A small helical binder against polyphosphate glucokinase

A tyrosine on a strand of polyphosphate glucokinase offers a binder both an aromatic ring to lean on and a hydroxyl for hydrogen bonding. The site around it includes a pair of helical phenylalanines and loops that mix nonpolar and charged residues. Here a 78-residue minibinder is mutated round by round, each variant being built on and compared with the current lead, the best design so far. Every structure, and every gain, loss or lack of change, is computed rather than measured.

Target sequence: MATETAAKKTAVGIDIGGTGIKGALVDLDEGTLLTDRVKVATPTGAEPPDVLKAVKEVFARLEVEDSATPLGVAFPAIVKNGRTLSAANVSDKWIGFEAEKFFEDGLGREIHFANDADVAGIAEVRYGAARGKDGLILLTTLGTGIGSALLYDGVLIPNTELGHVQRAEHKHDAEHYAAYSAMEREKLDFPKWAKRLQWYYSYLEFLFSPDLFIVGGGVSKHADEFLPLLDLHTPIVPAVHRNNAGIIGAAALAAPIREALPARTA

Starting binder: SKTEKEKRKEQAALLLIRANAFVRANEEIKKFSGEDARIRRRRAIGDGFKVVAEAAEYDAESELLKRMKAYLEEEAAQ

Predicted complex (target, then binder):
């Protein structure tokens, strides 16, 4: 006698980035990958038809047998009502584009479609540092740019784009000054980079008074080298999910959201 | 240097940025149903009211404050 299917909730997460497109089947109970990651290069120029072709390749290689398996897709843009509204590391043809419908038509299935930093926030709410946390939480990802996700009582407030804040004393936006790419470009050590992060997180404290900062991105594995150098009133902790946050968060997005509100702790 | 009036308007504006986060949280929570959603929505509206009340101590005449207060009152009545 089989006790199959109802015992495991799974979804596919696909993380579209400026350099690579990655996907896996995810165990929604544990927030872990059930398959190896499938990775392809993001097509040069990253135009919608070429990106769709790459996404179809990733999805096909995952060999998902159940047509009802939910699919979540993270994208490096502002996403509202299935439409992409910005383009930083992809073609300008995405600006104003009906991306969700385009992907659904090409894949022959419904998808759940959201900003890449926002899905990293979902991963932390469901499986990481924001799990069971009330209040206003601000996740930032520190990489080539700065991504942001704002959460209240475990509910995502989407499309914050706080890497693009700009104070009058700076010629460029905050991510140009404080992202991990700024550290690499200017060959800063962690103490010098931490001074820039101090400026950035103090400004976010000033604007939002959040209850918790979470720091994601690959550099968060070095959190002990820079987070202790910050002097903030707000607690700041590294993200639990790093390289797989986009895949896991996109898959979690695809779960029924109405039943996925965080339970209140006692 | 900044006048006292300008400082008070700035403080109210900062508080209204935080209040707007609770306004936006309420709009996201409304996409869900059930008792947990109702409780979280009420909490978001309540947190919004607290911050708007604090902002009014600095600049009660702010048009943004008046709009946010009206929004919260309408949402609380539902």
């Amino acid at each position: 006698m089989a006790t199959e299917t109802a015992a495991k909730k799974t979804a596919v997460g696909i993380d579209i980035g400026g350099t690579g497109i990655k996907g896996a089947l995810v165990d929604l109970d544990e927030g872990t990958l059930l398959t190896d990651r499938v990775k392809v290069a993001t097509p040069t120029g990253a135009e919608p038809p070429d990106v769709l072709k790459a996404v179809k390749e990733v999805f096909a290689r995952l060999e998902v047998e159940d047509s009802a398996t939910p699919l979540g897709v993270a994208f490096p843009a502002i996403v509202k009502n299935g439409r992409t509204l910005s383009a930083a590391n992809v073609s300008d043809k995405w600006i104003g584009f009906e991306a969700e419908k385009f992907f659904e038509d090409g894949l022959g299935r419904e998808i759940h479609f959201a900003n890449d930093a926002d899905v990293a926030g979902i991963a932390e709410v469901r499986y990481g540092a924001a799990r069971g946390k009330d209040g206003l939480i601000l996740l930032t990802t520190l990489g080539t740019g700065i991504g942001s996700a704002l959460l209240y009582d475990g509910v995502l407030i989407p499309n914050t784009e706080l890497g693009h804040v700009q104070r009058a004393e700076h010629k460029h936006d905050a991510e140009h000054y404080a992202a991990y790419s700024a550290m690499e470009r200017e060959k800063l050590d962690f103490p010098k980079w931490a001074k820039r992060l101090q400026w950035y997180y103090s400004y976010l404290e000033f604007l939002f008074s959040p209850d918790l900062f979470i720091v994601g991105g690959g550099v968060s594995k070095h959190a002990d080298e820079f987070l202790p150098l910050l002097d903030l009133h707000t607690p700041i902790v590294p993200a639990v999910h790093r390289n797989n946050a986009g895949i896991i968060g996109a898959a979690a997005l695809a779960a029924p959201i109405r039943e996925a509100l965080p339970a209140r702790t006692a | 240097s900044k006048t006292e009036k300008e400082k008070r308007k700035e403080q109210a504006a900062l508080l209204l940025i935080r209040a707007n986060a609770f306004v936006r949280a309420n709009e996201e929570i409304k996409k869900f149903s059930g008792e947990d959603a109702r409780i979280r929505r009420r909490r978001a509206i309540g947190d919004g009211f607290k911050v708007v009340a604090e902002a009014a101590e600095y600049d009660a005449e702010s048009e943004l404050l008046k709009r946010m207060k009206a929004y919260l009152e309408e949402e609380a009545a539902q």

At the outset, the binder's first helix runs from target Phe206 and Phe208 past that tyrosine, Tyr152, to the target loop bearing Val155, Ile157 and Pro158. Its second helix meets target Tyr152, Asp153 and the loop around Leu261.

In round 1, Phe22→Ile/Arg43→His is predicted to weaken the association relative to the starting design. On the first helix, binder Ile22 still touches target Tyr152. On the second, binder Arg43's salt bridge to target Asp153 gives way to histidine hydrogen bonds with target Asp153 and Arg264. Binder Ala44 also loses target Tyr152, while binder Arg18 trades target Ser209 for a salt bridge to Asp211. Either mutation could be responsible.

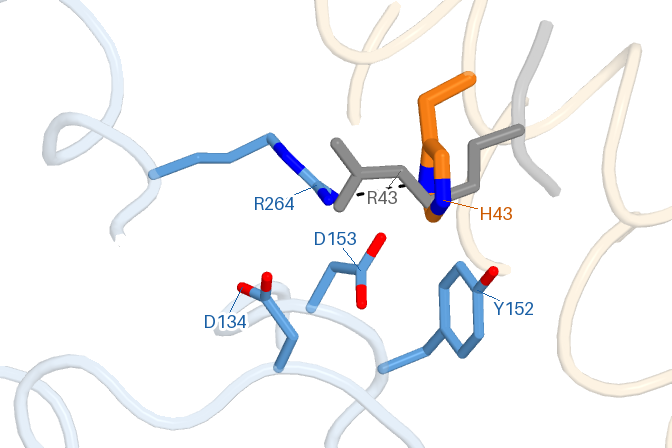
Arg43→His near target Asp134, Tyr152, Asp153 and Arg264, with the old side chain gray, the new orange and target residues blue. Throughout, dashed lines are the polar contacts of just the one model drawn; the description keeps to bonds found in a majority of the models.

In round 2, modelling suggests that with Arg24→Phe/Ala37→Leu the binder loses much of its affinity. No reliable complex emerges. Binder Arg24 ordinarily rests on target Ile157 and hydrogen-bonds to the Pro158 backbone, while binder Ala37 grazes target Leu261. Either bulky replacement might fit poorly.

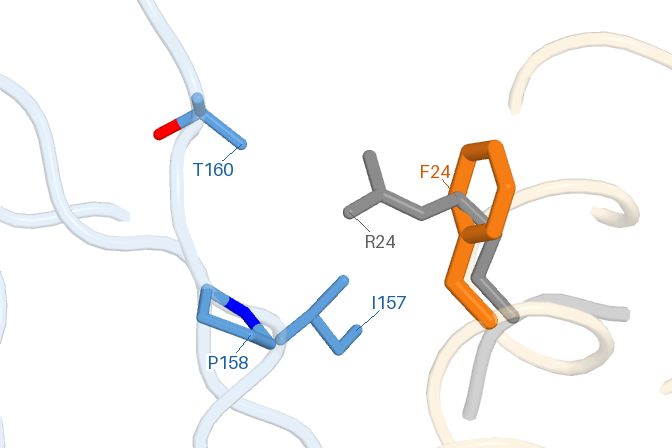
Arg24→Phe near target Ile157, Pro158 and Thr160.

Round 3's Glu28→Leu variant, modelled with the target, is seemingly a far weaker binder. In the current lead, Glu28 lies late in the first helix against target Pro158. The variant cannot be placed with confidence, so its contacts offer no explanation.

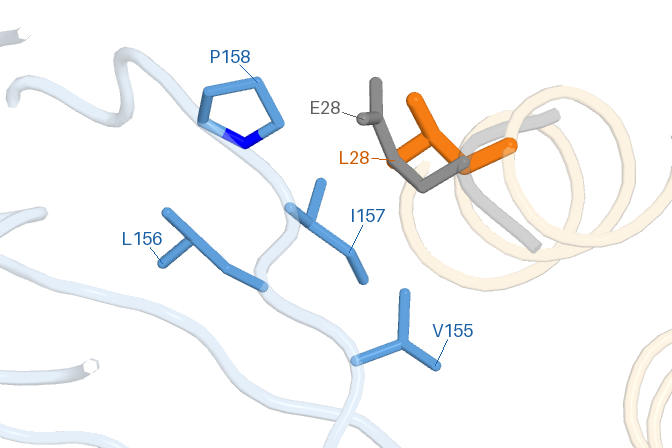
Glu28→Leu near target Val155, Ile157 and Pro158.

In round 4, Arg40→Gln is expected to make the binder looser. From the second helix, binder Arg40 hydrogen-bonds to the backbones of target Asp153 and Pro262 and lies against Leu261 and Pro262. Glutamine keeps only the Leu261 contact. Arginine's length and branched head of hydrogen-bond donors probably let it bridge target loops that glutamine cannot span.

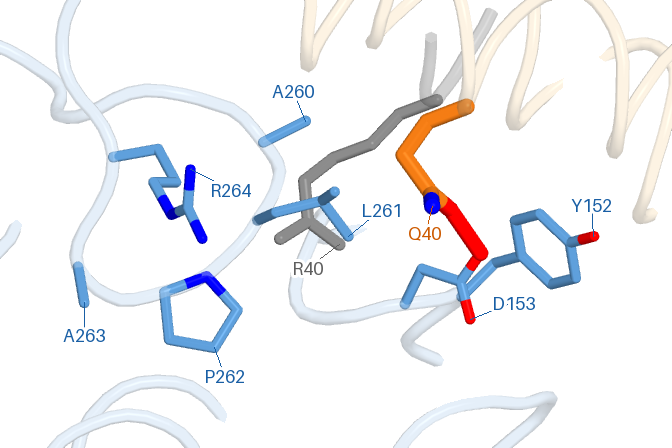
Arg40→Gln near target Asp153, Leu261 and Pro262.

In round 5, Glu28→Leu/Phe32→Asp leaves the predicted association about unchanged, and is not carried forward. Binder Leu28 contacts target Val155 and Ile157 instead of Pro158, while position 32, in the binder's loop, gives up target Leu261 and only brushes Arg258. Binder Ile39 and Arg43 pick up Leu261, binder Arg40 gains a hydrogen bond to the backbone of target Glu259, and binder Ala25 loses target Ile157. The leucine that is so costly alone is tolerated here, perhaps because the interface rearranges.

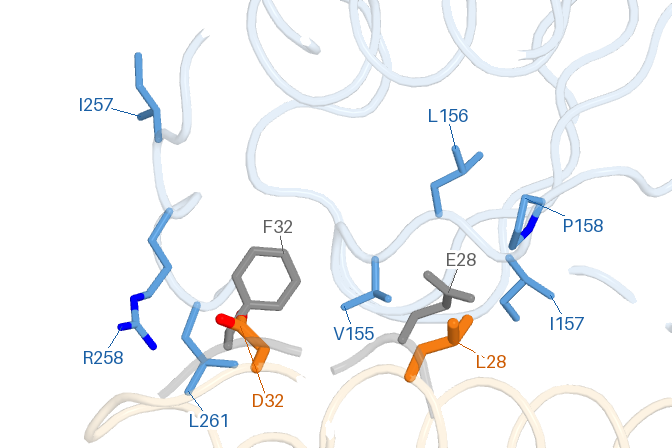
Glu28→Leu/Phe32→Asp near target Val155, Ile157, Pro158, Arg258 and Leu261.

In round 6, modelling suggests that with Arg24→Ala the binder roughly retains its affinity, and the current lead stays. Alanine loses the hydrogen bond to target Pro158 and hardly reaches Ile157. Those contacts look useful but seem dispensable, so round 2's loss more likely comes from the added phenylalanine, the leucine or both.

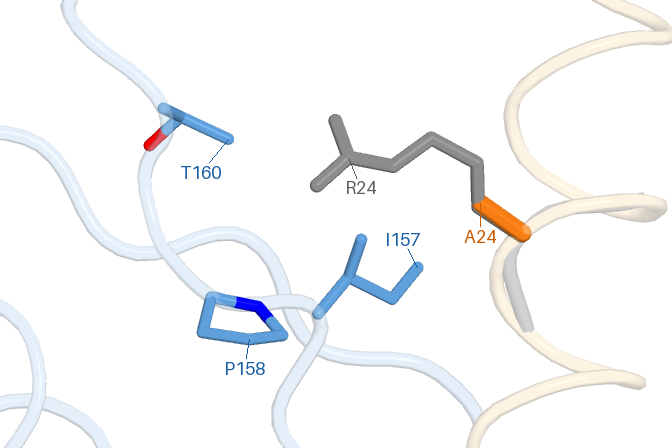
Arg24→Ala near target Ile157, Pro158 and Thr160.

Round 7's Ala21→Glu variant appears, in the model, to be a much weaker binder. Binder Ala21, on the first helix, sits against target Leu136, and with glutamate there is no dependable placement. A larger, charged side chain probably crowds this nonpolar spot and sheds water with nothing to repay the cost.

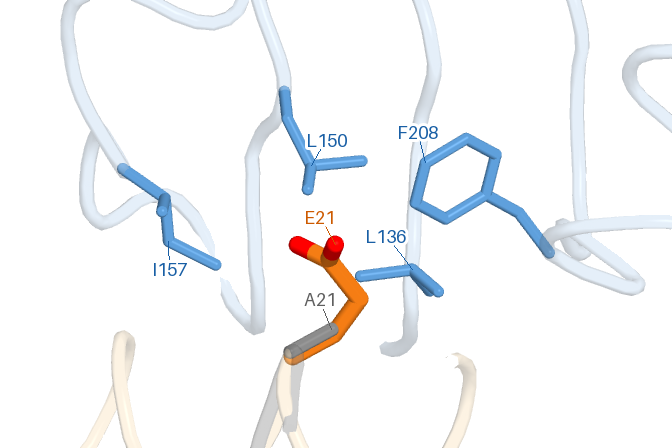
Ala21→Glu, overlaid on the current lead's pose, near target Leu136, Leu150, Ile157 and Phe208.

In round 8, Phe22→Leu/Arg43→Gln is predicted to give a looser binder. Binder Leu22 stays against target Tyr152, while Gln43 touches target Arg264 without the salt bridge to Asp153. Binder Arg18 again swaps target Ser209 for Asp211. Removing a positive charge near Arg264 might ease repulsion, but any such relief is apparently outweighed.

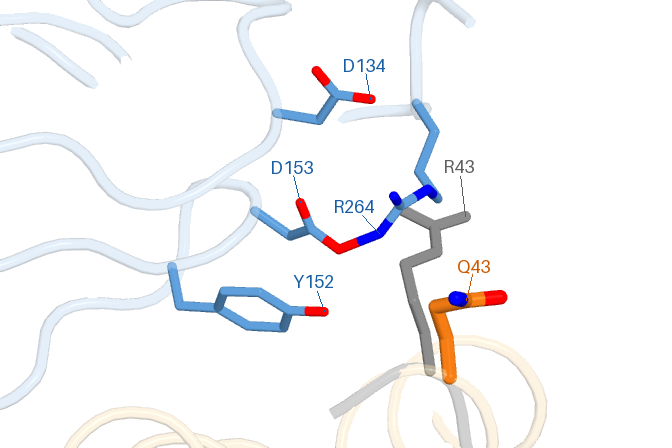
Arg43→Gln near target Asp134, Tyr152, Asp153 and Arg264.

In round 9, Phe22→Leu alone weakens the computed association relative to the current lead. Both side chains touch target Tyr152, so the difference may lie in how well they fit, with a flat aromatic ring suiting tyrosine better than a branched chain does. The losses in rounds 1 and 8 therefore cannot simply be blamed on replacing binder Arg43.

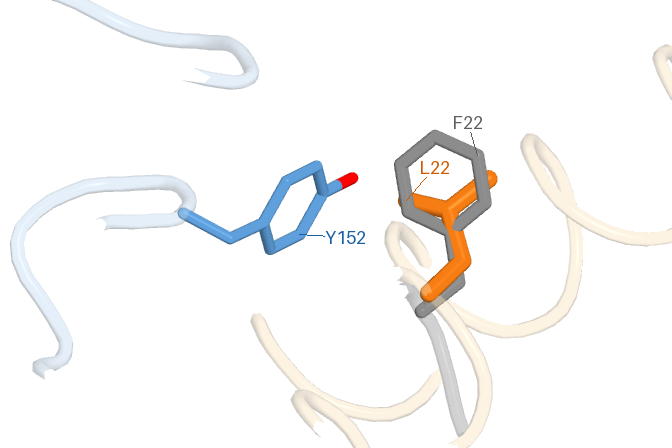
Phe22→Leu near target Tyr152.

In round 10, modelling suggests that Arg24→Gln/Ala25→Ser costs the binder a great deal of affinity. The variant finds no convincing position on the target. In the current lead, Ala25 nestles against target Tyr152 and Ile157. Since binder position 24 tolerates alanine, suspicion falls on serine's hydroxyl in a largely nonpolar setting, though neither mutation is tested alone.

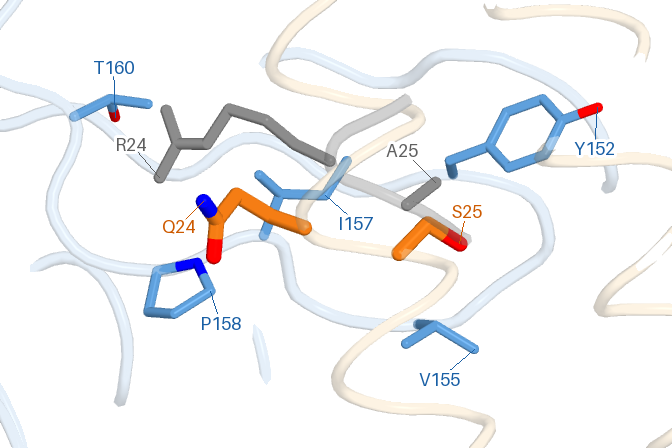
Arg24→Gln/Ala25→Ser near target Tyr152, Val155, Ile157 and Pro158.

Round 11's Glu28→Trp/Arg40→Thr variant, modelled in complex, seems a far weaker binder. Its placement is uncertain. Threonine is presumably too short to link target Asp153 and Pro262 as binder Arg40 does, and tryptophan may be awkward beside target Pro158, but their effects cannot be separated.

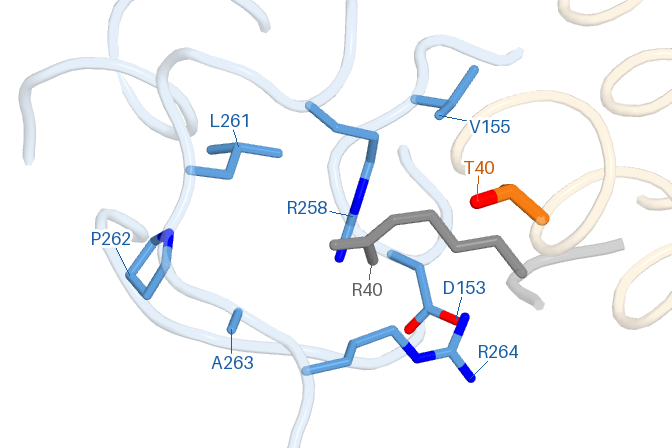
Arg40→Thr near target Asp153, Leu261 and Pro262.

In round 12, Asp36→Glu is expected to make the binder tighter, and the variant becomes the current lead. On the second helix, binder Asp36 only skims target Leu261, whereas glutamate lies against Leu261, Pro262 and Ala263. Binder Arg40 also gains contact with target Arg264. The charge is unchanged, so the benefit plausibly comes from the reach of an extra methylene group.

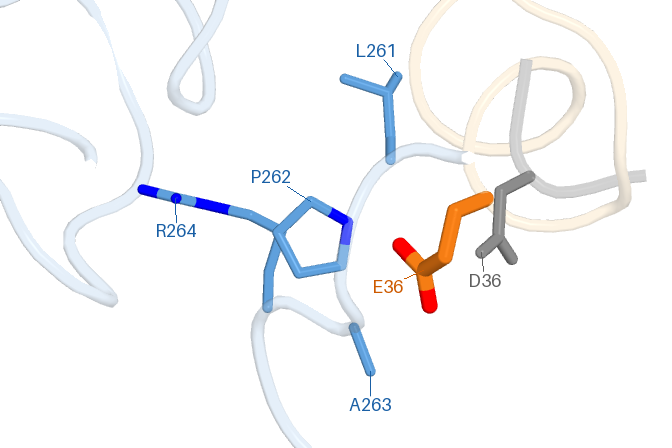
Asp36→Glu near target Leu261, Pro262, Ala263 and Arg264.

In round 13, Phe22→Arg/Phe32→Ile greatly weakens the predicted association relative to the new lead, and is discarded. No trustworthy arrangement is found. The binder gives up the rings that meet target Tyr152 and Leu261. A charge in place of Phe22 is a reasonable suspect, given that even leucine costs something there, but Ile32 may contribute.

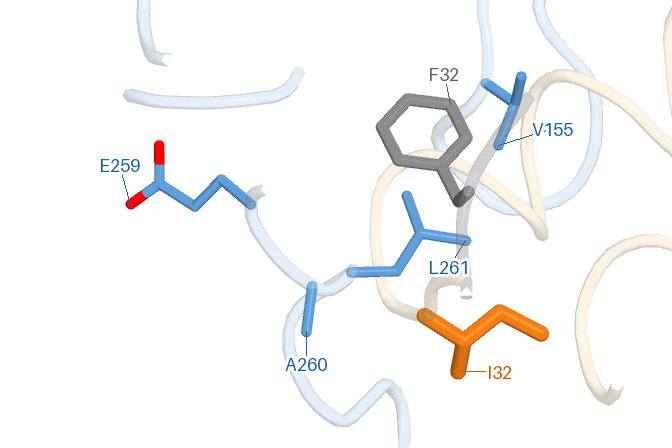
Phe32→Ile, overlaid on the current lead's pose, near target Val155, Glu259, Ala260 and Leu261.

In round 14, modelling suggests that with Ala12→Met/Leu14→Arg the binder gains affinity, and both first-helix mutations are kept. Binder Leu14 touches target Phe206, whereas arginine reaches Leu207 as well. Its long side chain can lie along nonpolar groups while leaving its charge in water. Binder position 12 makes no lasting target contact before or after, so Arg14 is the likelier contributor, although an indirect effect of methionine cannot be excluded.

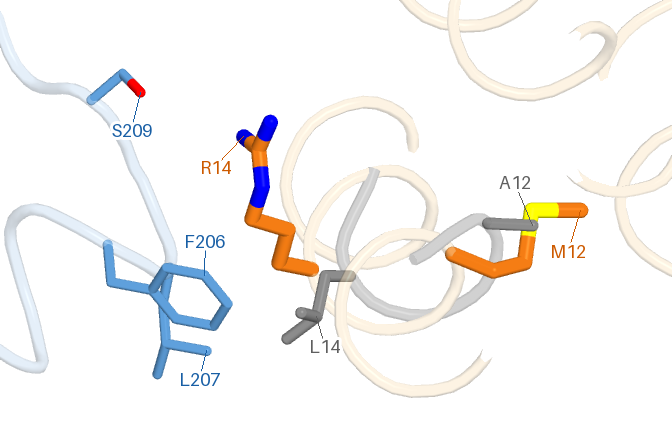
Ala12→Met/Leu14→Arg, shown with target Phe206, Leu207 and Ser209.

The best design overall carries Ala12→Met/Leu14→Arg/Asp36→Glu. It is predicted to bind far better than the start, with a confidently modelled interface.

Final binder: SKTEKEKRKEQMARLLIRANAFVRANEEIKKFSGEEARIRRRRAIGDGFKVVAEAAEYDAESELLKRMKAYLEEEAAQ

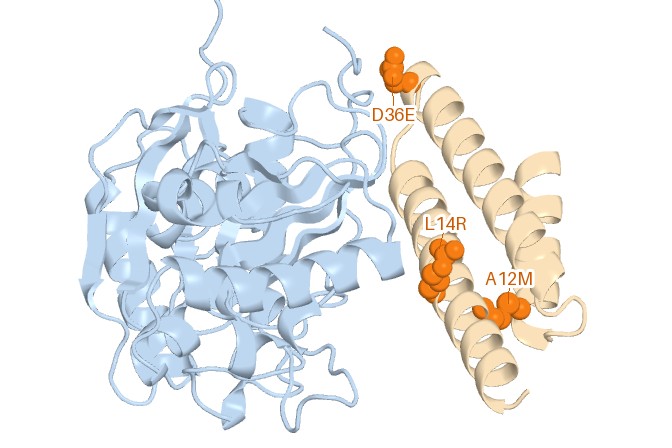
The final complex, with the target pale blue, the binder pale orange and the side chains of Ala12→Met/Leu14→Arg/Asp36→Glu as orange spheres.

The predictions favor a binder that surrounds target Tyr152, here with Phe22, Ala25, Ile29 and Ala44 against it and Asp47 supplying a hydrogen bond. Binder position 22 does best with its aromatic ring, and small nonpolar side chains look safest at 21 and, less certainly, 25. Binder Glu10, Arg14, Ile17 and Arg18 cover the target from Phe206 to Ser209, although only position 14 is varied, and only alongside Met12.

Toward target Asp153 and the loop from Leu261 to Arg264, the predictions favor reach: glutamate over aspartate at binder position 36, and arginine at 40 to bond with the target backbone. Binder Arg43, which finally forms salt bridges with target Asp134 and Asp153, is sensible to keep, though its own contribution is never isolated. Binder position 24 can shrink to alanine, while 28 and 32 are best considered together. The changes to avoid in the binder are glutamate at 21, losing the ring at 22, leucine on its own at 28, and shortening Arg40.